The target is a GTP-binding protein from the Asgard group.

Target sequence: MSESTKPSKPKKIAKILIMGLDNSGKTSILLSLQKSVNQKKINLLTYYSLKPTPGLNIISIDKQDTRFNIWELGGQQQYRDEYLQDLEKYIQETSKFIYVIDVQDIDRYVEALQYFEDIFKHFNEQDRKKIQLSIFLHKFDPGLDEEPNFSYKTVSTRLTDKISSMIPSDVNYNIFKTTIYTIFEKKLLESVSDEFFTIL

Starting nanobody (VHH), numbered sequentially along the chain: QVQLVESGGGMVQPGGSLRLSCAASGFTFSNYWMSWVRRAPGKGPEWVSYIFYGSNVGIYADSVKGRFTISRDNAKNTLYLQMNSLKPEDTALYYCARLVYDGVIEIDYWGQGTQVTVSS

Here is the predicted structure of the unmutated complex.
């Protein structure tokens, strides 16, 4: 069969898996990124009206030569239990894993860290070589680090040092601060987009 | 010798339905993600849908979501695309494609395509 009759290939597909507890803000990050792509005007009332995502939600965003399929997994306990029982089903063929932690939800830091550890245990050696890992410290609003409970040292002690201890030294990952207020600052929104869509 | 042979295309009026089939041979069909890709006249290729291993769970382009359904029958080595509520913009050459993964998902083999024409 002649090679000259075949079409040019479509864009590559990269699957992004986004997980975290309920109300961690996964959907608000996606909404901000969609605003960047669609240039829609989105106000804070839209973010405040967001409801918990039931189960799996999939959206697509095209950037350059790649189609990103974003799998948002709802964070309510019943869904988390379901995912952990058959996690390989969700990890398959993933290009990037994003774990979202609500920085302001101090009472649930332990729960958020335990869920991350439970998920990460299921990444086999091949997964770790092929999947880019990012931890989003979300709702890190302007000025929050001036509060005693959210100073750099406090957040490092309660979250980032613990995350680092869970991840082997040969696994490459980023910890990244985010907030919905990026919609008011183009450079900040671009940095969130850059981190979100960076794959290996 | 991987072979993918599409069939079921044709001419249909807007609002009509068609079912495409793709007969696969030369590989273990149940081990591969499969997809449909289309190319409209004068346009580049567009992902229509793809489907996981041994499953009827499909992922769809926004332009076809709710109207098209991808499925597979691993016992028959056959991939399907049910197309309902067809629109003139669905007119294209539709290809069955085999997918591989190495950090990203790409096509490694294509069929010859089957023409779908939606016009009044």
């Amino acid at each position: 069969m002649s090679e000259s009759t075949k079409p040019s290939k479509p864009k590559k597909i990269a699957k992004i898996l986004i997980m975290g507890l309920d109300n961690s803000g996964k959907t608000s990050i996606l909404l901000s990124l969609q605003k960047s792509v669609n240039q829609k005007k989105i106000n804070l009332l839209t973010y405040y009206s967001l409801k918990p995502t039931p189960g799996l939600n999939i959206i697509s965003i095209d950037k350059q030569d790649t189609r990103f399929n974003i799998w948002e997994l709802g964070g309510q306990q019943q869904y988390r239990d379901e995912y952990l029982q058959d996690l390989e089903k969700y990890i398959q063929e993933t290009s990037k894993f994003i774990y979202v932690i609500d920085v302001q939800d101090i009472d649930r830091y332990v729960e958020a860290l335990q869920y991350f550890e439970d998920i990460f245990k299921h990444f086999n050696e091949q997964d770790r070589k092929k999947i880019q890992l990012s931890i989003f410290l979300h709702k890190f609003d302007p000025g929050l680090d001036e509060e005693p409970n959210f100073s750099y040292k406090t957040v490092s002690t309660r979250l980032t040092d613990k995350i680092s201890s869970m991840i082997p030294s040969d696994v490459n990952y980023n910890i990244f601060k985010t907030t919905i207020y990026t919609i008011f600052e183009k450079k900040l929104l671009e940095s969130v987009s850059d981190e979100f869509f960076t794959i290996l | 010798q991987v072979q993918l042979v599409e069939s079921g295309g044709g001419m249909v009026q807007p609002g009509g339905s068609l079912r495409l089939s793709c007969a696969a041979s030369g590989f273990t069909f149940s081990n591969y993600w499969m997809s449909w890709v289309r190319r409209a006249p004068g346009k580049g290729p567009e992902w229509v849908s793809y489907i996981f291993y041994g499953s009827n769970v499909g992922i769809y382009a926004d332009s076809v979501k709710g109207r098209f359904t991808i499925s597979r029958d691993n016992a028959k080595n056959t991939l399907y695309l049910q197309m309902n509520s067809l629109k003139p913009e669905d007119t294209a050459l539709y290809y069955c494609a085999r997918l591989v993964y190495d950090g990203v998902i790409e096509i490694d083999y294509w069929g010859q395509g089957t023409q779908v024409t939606v016009s009044s």

All structures and changes in binding described here are computed predictions, not laboratory measurements.

## Variant 1: p.Ser55Val

With p.Ser55Val in CDR2, predicted affinity rises. Serine has no lasting contact with the target, whereas valine rests against target Trp71, Lys89 and Tyr90. Two aromatic rings and the aliphatic stem of a lysine plausibly suit a nonpolar side chain better than a hydroxyl. This variant becomes the incumbent, the best design so far and the basis for the next change.

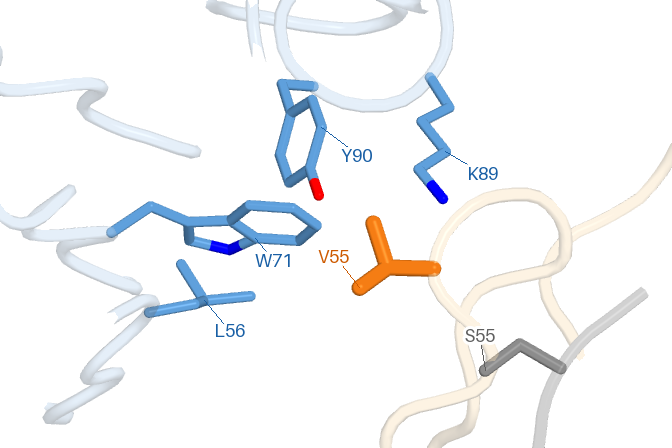
The p.Ser55Val site, with the old binder laid onto the new pose, the old side chain gray, the new one orange, and target Leu56, Trp71, Lys89 and Tyr90 blue. Here and below, any dashes link polar atoms that lie close in one sampled model; the discussion ignores those that don't recur across predictions.

## Variant 2: p.Ile105Leu

The CDR3 change p.Ile105Leu raises predicted affinity. Both isomers lie against target Ile13 and share a backbone-to-backbone hydrogen bond with it, so the contacts do not explain the gain. Leucine branches farther from the main chain and may fit more easily beside this target strand. The incumbent now carries p.Ser55Val/p.Ile105Leu.

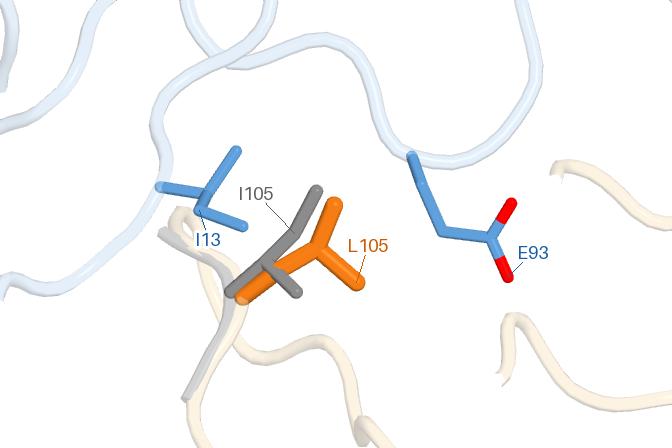
The change p.Ile105Leu beside target Ile13 and Glu93.

## Variant 3: p.Val55Ser

Predicted affinity falls with the reversion p.Val55Ser. Packing against target Trp71, Lys89 and Tyr90 disappears, and binder Val57 also loses touch with target Ile58. This supports the value of nonpolar contact here, and Val55 stays.

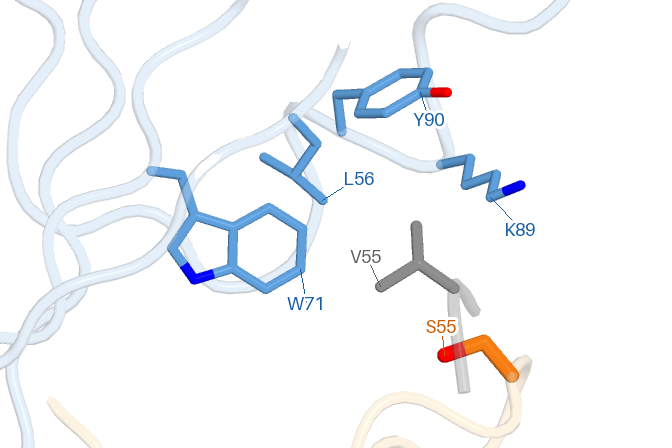
The change p.Val55Ser with target Leu56, Trp71, Lys89 and Tyr90.

## Variant 4: p.Leu99Arg

On introducing p.Leu99Arg into CDR3, predicted affinity falls sharply. Leucine only grazes target Ile13, yet the arginine variant cannot be placed reliably on the target. A long, charged side chain may be hard to accommodate near that nonpolar residue and the target's lysine-rich loop. The incumbent keeps Leu99.

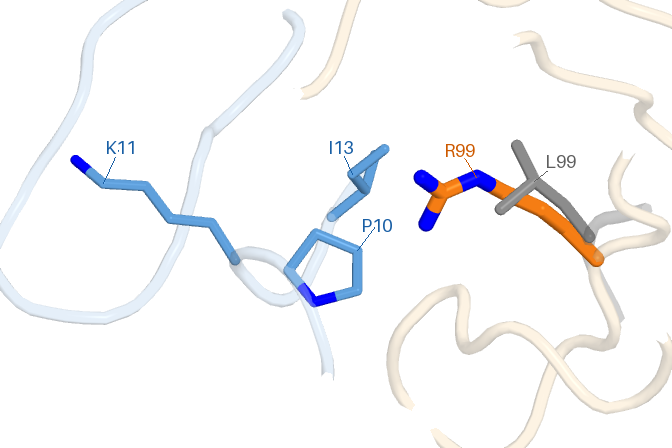
The change p.Leu99Arg near target Pro10, Lys11 and Ile13.

## Variant 5: p.Gly54Tyr

The CDR2 change p.Gly54Tyr leaves predicted affinity about level. Glycine makes only glancing contact with target Lys89, while tyrosine meets target Trp71 and Gln92 and hydrogen-bonds to the latter's backbone. However, binder Tyr53 stops packing against target Gln92, and binder Val55 against target Tyr90. Gains and losses appear to cancel, and the change is not kept.

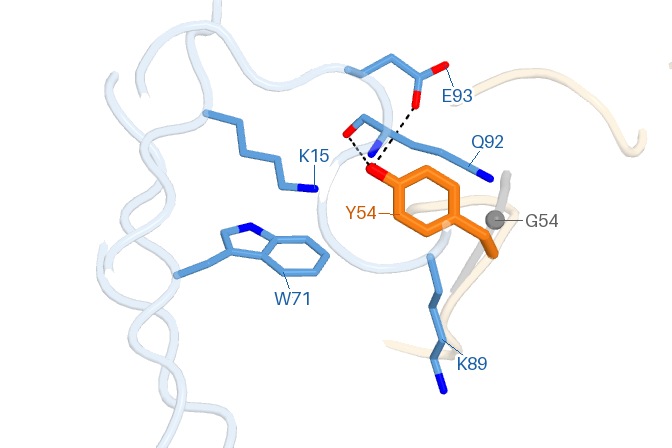
The change p.Gly54Tyr among target Trp71, Lys89, Gln92 and Glu93.

## Variant 6: p.Phe52Arg

With p.Phe52Arg in CDR2, predicted affinity drops steeply. Phenylalanine sits against target Ile58 and Trp71, a hydrophobic strand surface. Arginine yields no dependable model of the complex, possibly because it replaces that packing with a positive charge near target Lys15 and Lys89. The incumbent is unchanged.

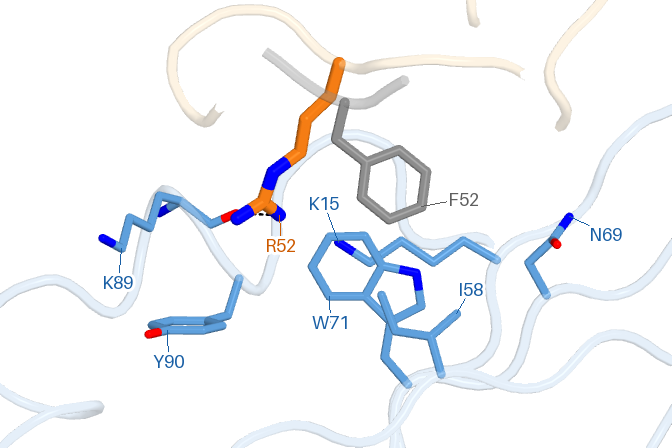
The change p.Phe52Arg with target Lys15, Ile58, Trp71 and Lys89.

## Variant 7: p.Trp33Ala

The CDR1 change p.Trp33Ala brings a large rise in predicted affinity. Tryptophan contacts target Lys15, Trp71 and Glu93, whereas alanine hardly reaches Glu93. Binder Phe52 now takes up contact with target Lys15 and Glu93, and the backbone of binder Tyr53 hydrogen-bonds to that glutamate.

In exchange, binder Phe52 leaves target Ile58, binder Tyr53 loses a hydrogen bond to target Gln92, and binder Val104 leaves target Lys12. The likely reading is that the bulky indole, despite its own contacts, keeps CDR2 from settling around target Glu93. Ala33 joins Val55 and Leu105 in the incumbent.

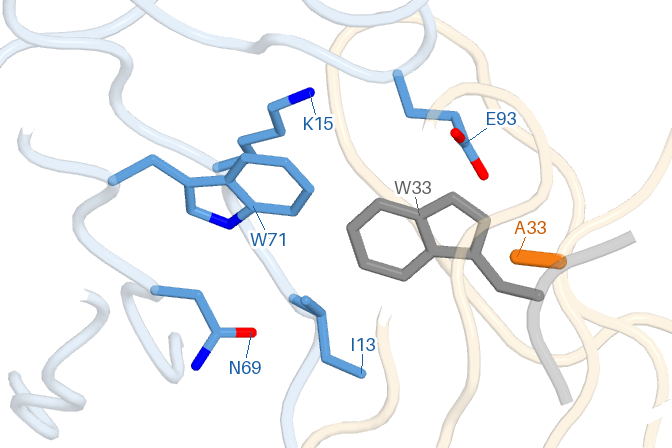
The change p.Trp33Ala facing target Lys15, Trp71 and Glu93.

## Variant 8: p.Ala33Ile

At the same position, p.Ala33Ile lowers predicted affinity. Isoleucine packs against target Glu93, but binder Phe52 loses that contact, and binder Tyr53 bonds to the glutamate through its side chain instead of its backbone. New hydrogen bonds from binder Arg39 to target Ser8 do not make up the difference. As with tryptophan, bulk here seems to obstruct CDR2, and Ala33 is retained.

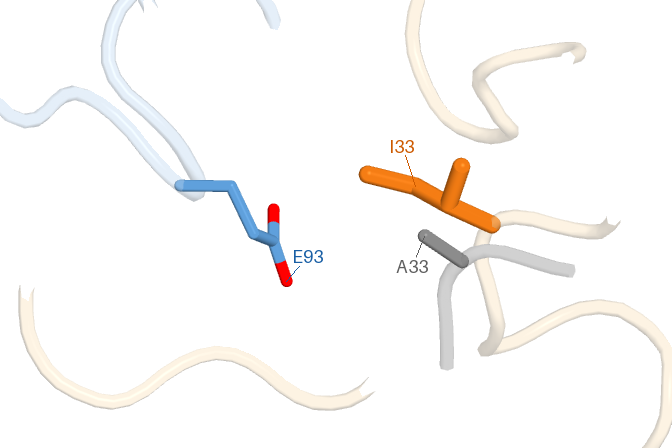
The change p.Ala33Ile next to target Glu93.

## Variant 9: p.Tyr50Val

Predicted affinity falls a long way with p.Tyr50Val in CDR2. Tyrosine spans target Ile13, Arg67 and Asn69 and hydrogen-bonds to the asparagine. The valine variant has no trustworthy pose to inspect, but its short side chain presumably cannot cover this surface and has no hydroxyl to offer. The binder keeps Tyr50.

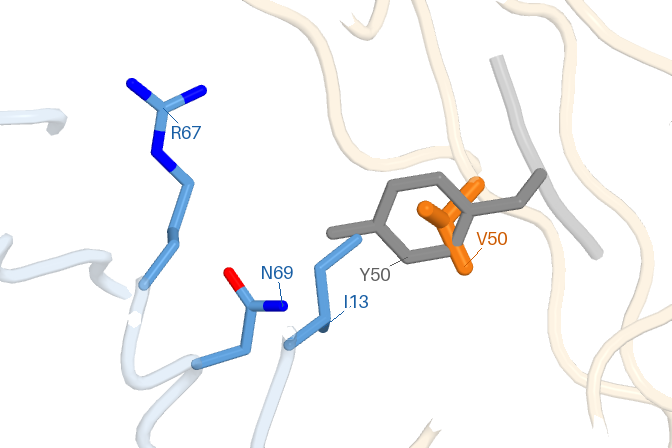
The change p.Tyr50Val with target Ile13, Arg67 and Asn69.

## Variant 10: p.Leu105Ile

The reversion p.Leu105Ile sharply lowers predicted affinity. Isoleucine preserves the packing and backbone pairing with target Ile13 and adds contact with target Glu93. Meanwhile, binder Tyr53 and Gly54 lose their backbone hydrogen bonds to that glutamate, with Gly54 bonding to target Gln92 instead.

The isomers differ more here than in variant 2, perhaps because isoleucine now disturbs the CDR2 arrangement that binder Ala33 permits. Leu105 remains in the incumbent.

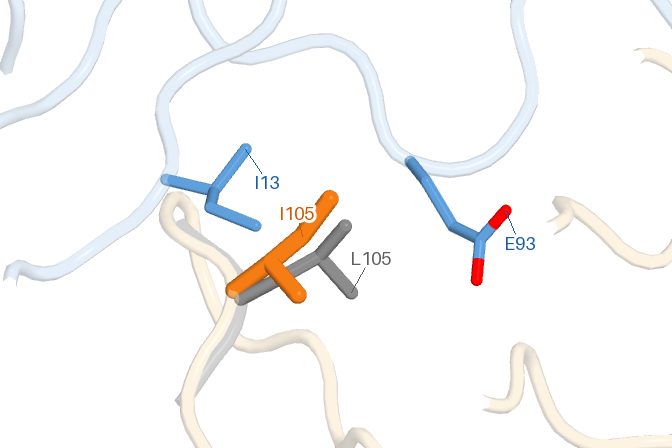
The change p.Leu105Ile beside target Ile13 and Glu93.

## Variant 11: p.Gly103Glu

When CDR3 receives p.Gly103Glu, predicted affinity falls heavily. Glutamate keeps the backbone hydrogen bond to target Ser95 and reaches target Leu200, but the backbone bonds from binder Tyr53 and Gly54 to target Glu93 are lost. A side chain here may shift how the nanobody sits, at a cost to CDR2. The change is set aside.

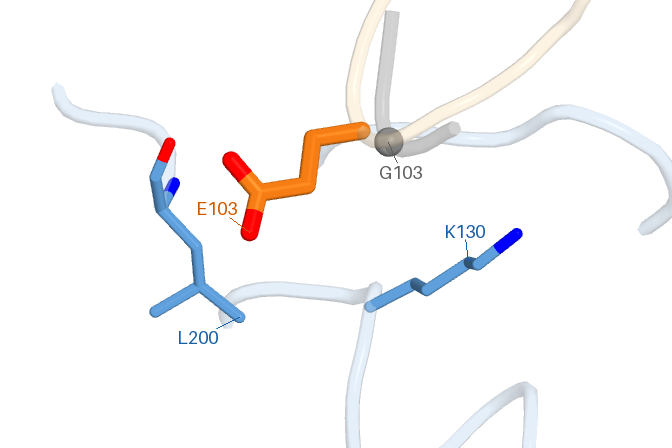
The change p.Gly103Glu near target Lys130 and Leu200.

## Variant 12: p.Val57Asn

The CDR2 change p.Val57Asn produces a large fall in predicted affinity. Valine leans on target Trp71, while asparagine merely brushes target Lys89. Binder Val55 parts from target Tyr90, and the Tyr53 and Gly54 backbone bonds to target Glu93 vanish. A salt bridge appears between binder Glu106 and target Lys9, but nonpolar support for CDR2 seems to matter more. Val57 stays.

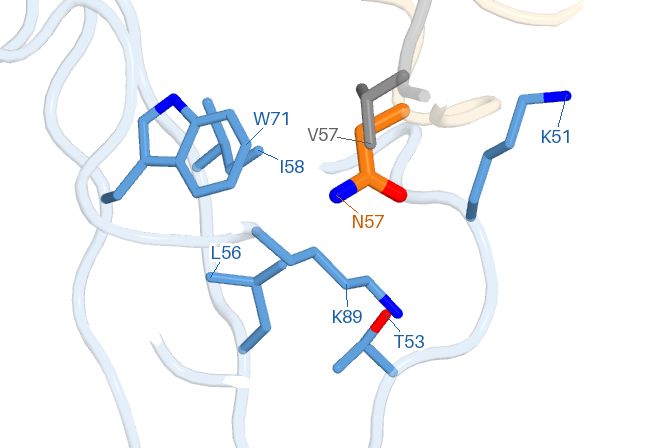
The change p.Val57Asn among target Leu56, Ile58, Trp71 and Lys89.

## Variant 13: p.Gly103Ser

With p.Gly103Ser, predicted affinity falls far below the incumbent's. The backbone bond to target Ser95 survives, and other binder residues gain contacts with target Pro7, Lys12 and Lys130. Yet CDR2 loses its backbone bonds to target Glu93 and its Val55 contact with target Tyr90.

Since small, neutral serine and charged glutamate both fare poorly, the position probably depends on glycine's size or backbone freedom. Gly103 is kept.

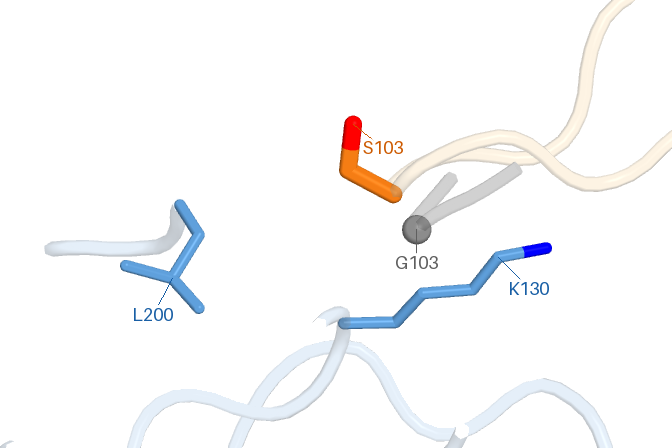
The change p.Gly103Ser near target Lys130 and Leu200.

## Variant 14: p.Tyr101Asn

A steep fall in predicted affinity follows p.Tyr101Asn in CDR3. Tyrosine lies against target Glu93, Thr94 and Lys130 and hydrogen-bonds to the Thr94 backbone. Asparagine retains only the Glu93 packing and forms a backbone bond to Lys130.

The salt bridge from binder Asp102 to target Lys130 also breaks, as does the bond from binder Gly54 to target Glu93, although binder Val104 gains contact with target Lys12 and Ile199. The ring likely helps organize this region, and the incumbent retains it.

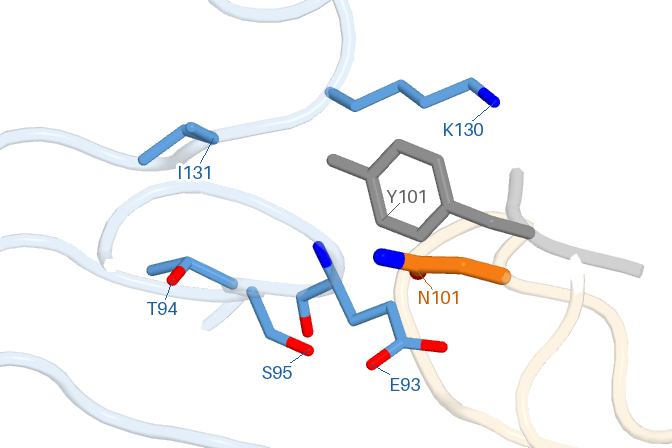
The change p.Tyr101Asn with target Glu93, Thr94, Ser95 and Lys130.

## Variant 15: p.Leu105Glu

The change p.Leu105Glu greatly reduces predicted affinity. Leucine's packing and backbone pairing with target Ile13 give way to a complex too uncertain to interpret. Burying a carboxylate against that isoleucine and near target Glu93 would plausibly be costly. Leu105 stays.

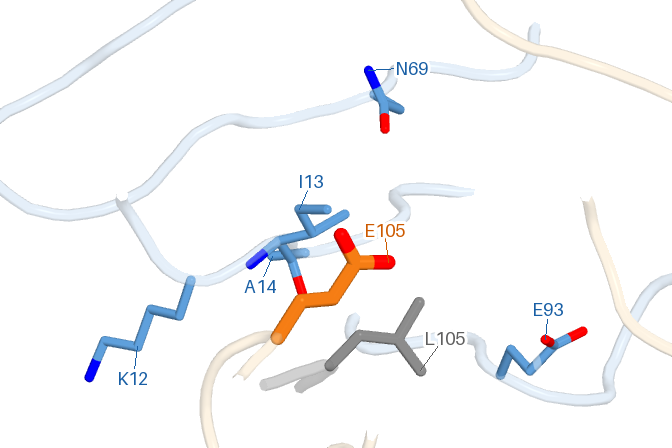
The p.Leu105Glu variant laid onto the earlier design's pose, with target Lys12, Ile13, Ala14, Asn69 and Glu93.

## Variant 16: p.Tyr50Met

Predicted affinity drops sharply with p.Tyr50Met. Methionine still touches target Ile13 but loses tyrosine's contacts with target Arg67 and Asn69, including the hydrogen bond. Together with the valine result, this suggests that hydrophobicity alone is insufficient, though neither variant separates the role of the ring from that of the hydroxyl. The incumbent stands.

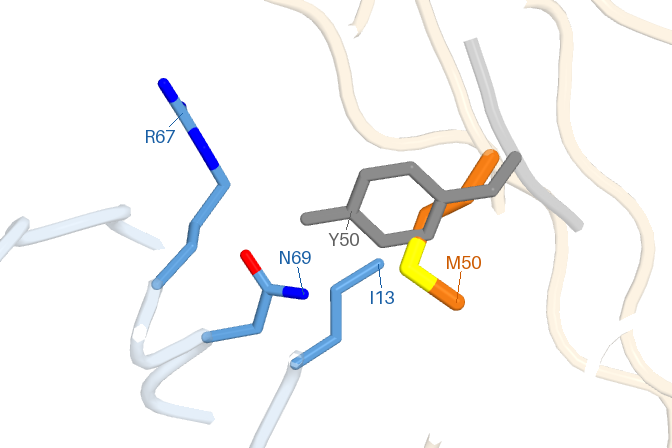
The change p.Tyr50Met with target Ile13, Arg67 and Asn69.

## What the predictions favor

The best design of the series is variant 7, p.Trp33Ala/p.Ser55Val/p.Ile105Leu, with a confidently modelled interface and a predicted affinity far above that of the start.

Final sequence: QVQLVESGGGMVQPGGSLRLSCAASGFTFSNYAMSWVRRAPGKGPEWVSYIFYGVNVGIYADSVKGRFTISRDNAKNTLYLQMNSLKPEDTALYYCARLVYDGVLEIDYWGQGTQVTVSS

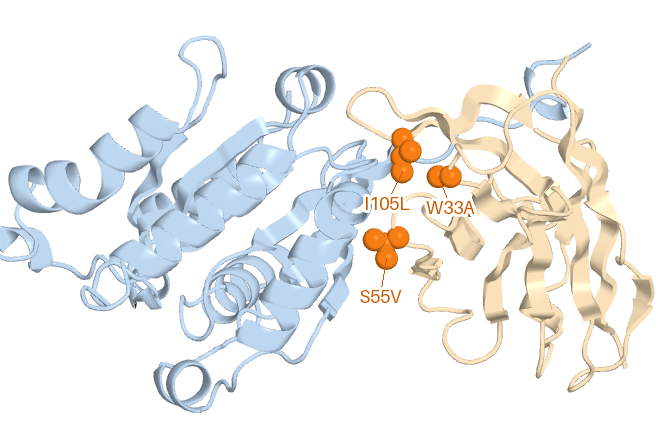
The whole final complex, with the target pale blue, the binder pale orange and the side chains that differ from the start as orange spheres.

In binder CDR2, the predictions favor aromatic residues over the target's strands: Tyr50 against target Ile13, Arg67 and Asn69, and Phe52 against target Lys15, Trp71 and Glu93. Compact nonpolar side chains at binder positions 55 and 57 suit the patch around target Trp71. A small residue at binder position 33 appears to let the CDR2 backbone bond to target Glu93, an interaction that many lower-ranked variants lose.

In CDR3, they favor Tyr101 against the target's Glu93–Thr94 loop, glycine at 103, and leucine at 105 beside target Ile13. The salt bridge from binder Asp102 to target Lys130 and the framework packing around target Pro7 and Pro10 also form part of the modelled interface, though no variant tests them directly.

The predictions disfavor arginine at binder positions 52 and 99, glutamate or isoleucine at 105, small polar residues at 55 and 57, bulk at 33, a side chain at 103, and loss of the tyrosine at 50 or 101. Added contacts alone are a poor guide to predicted affinity, because here they often come at the expense of the fit between CDR2 and the target.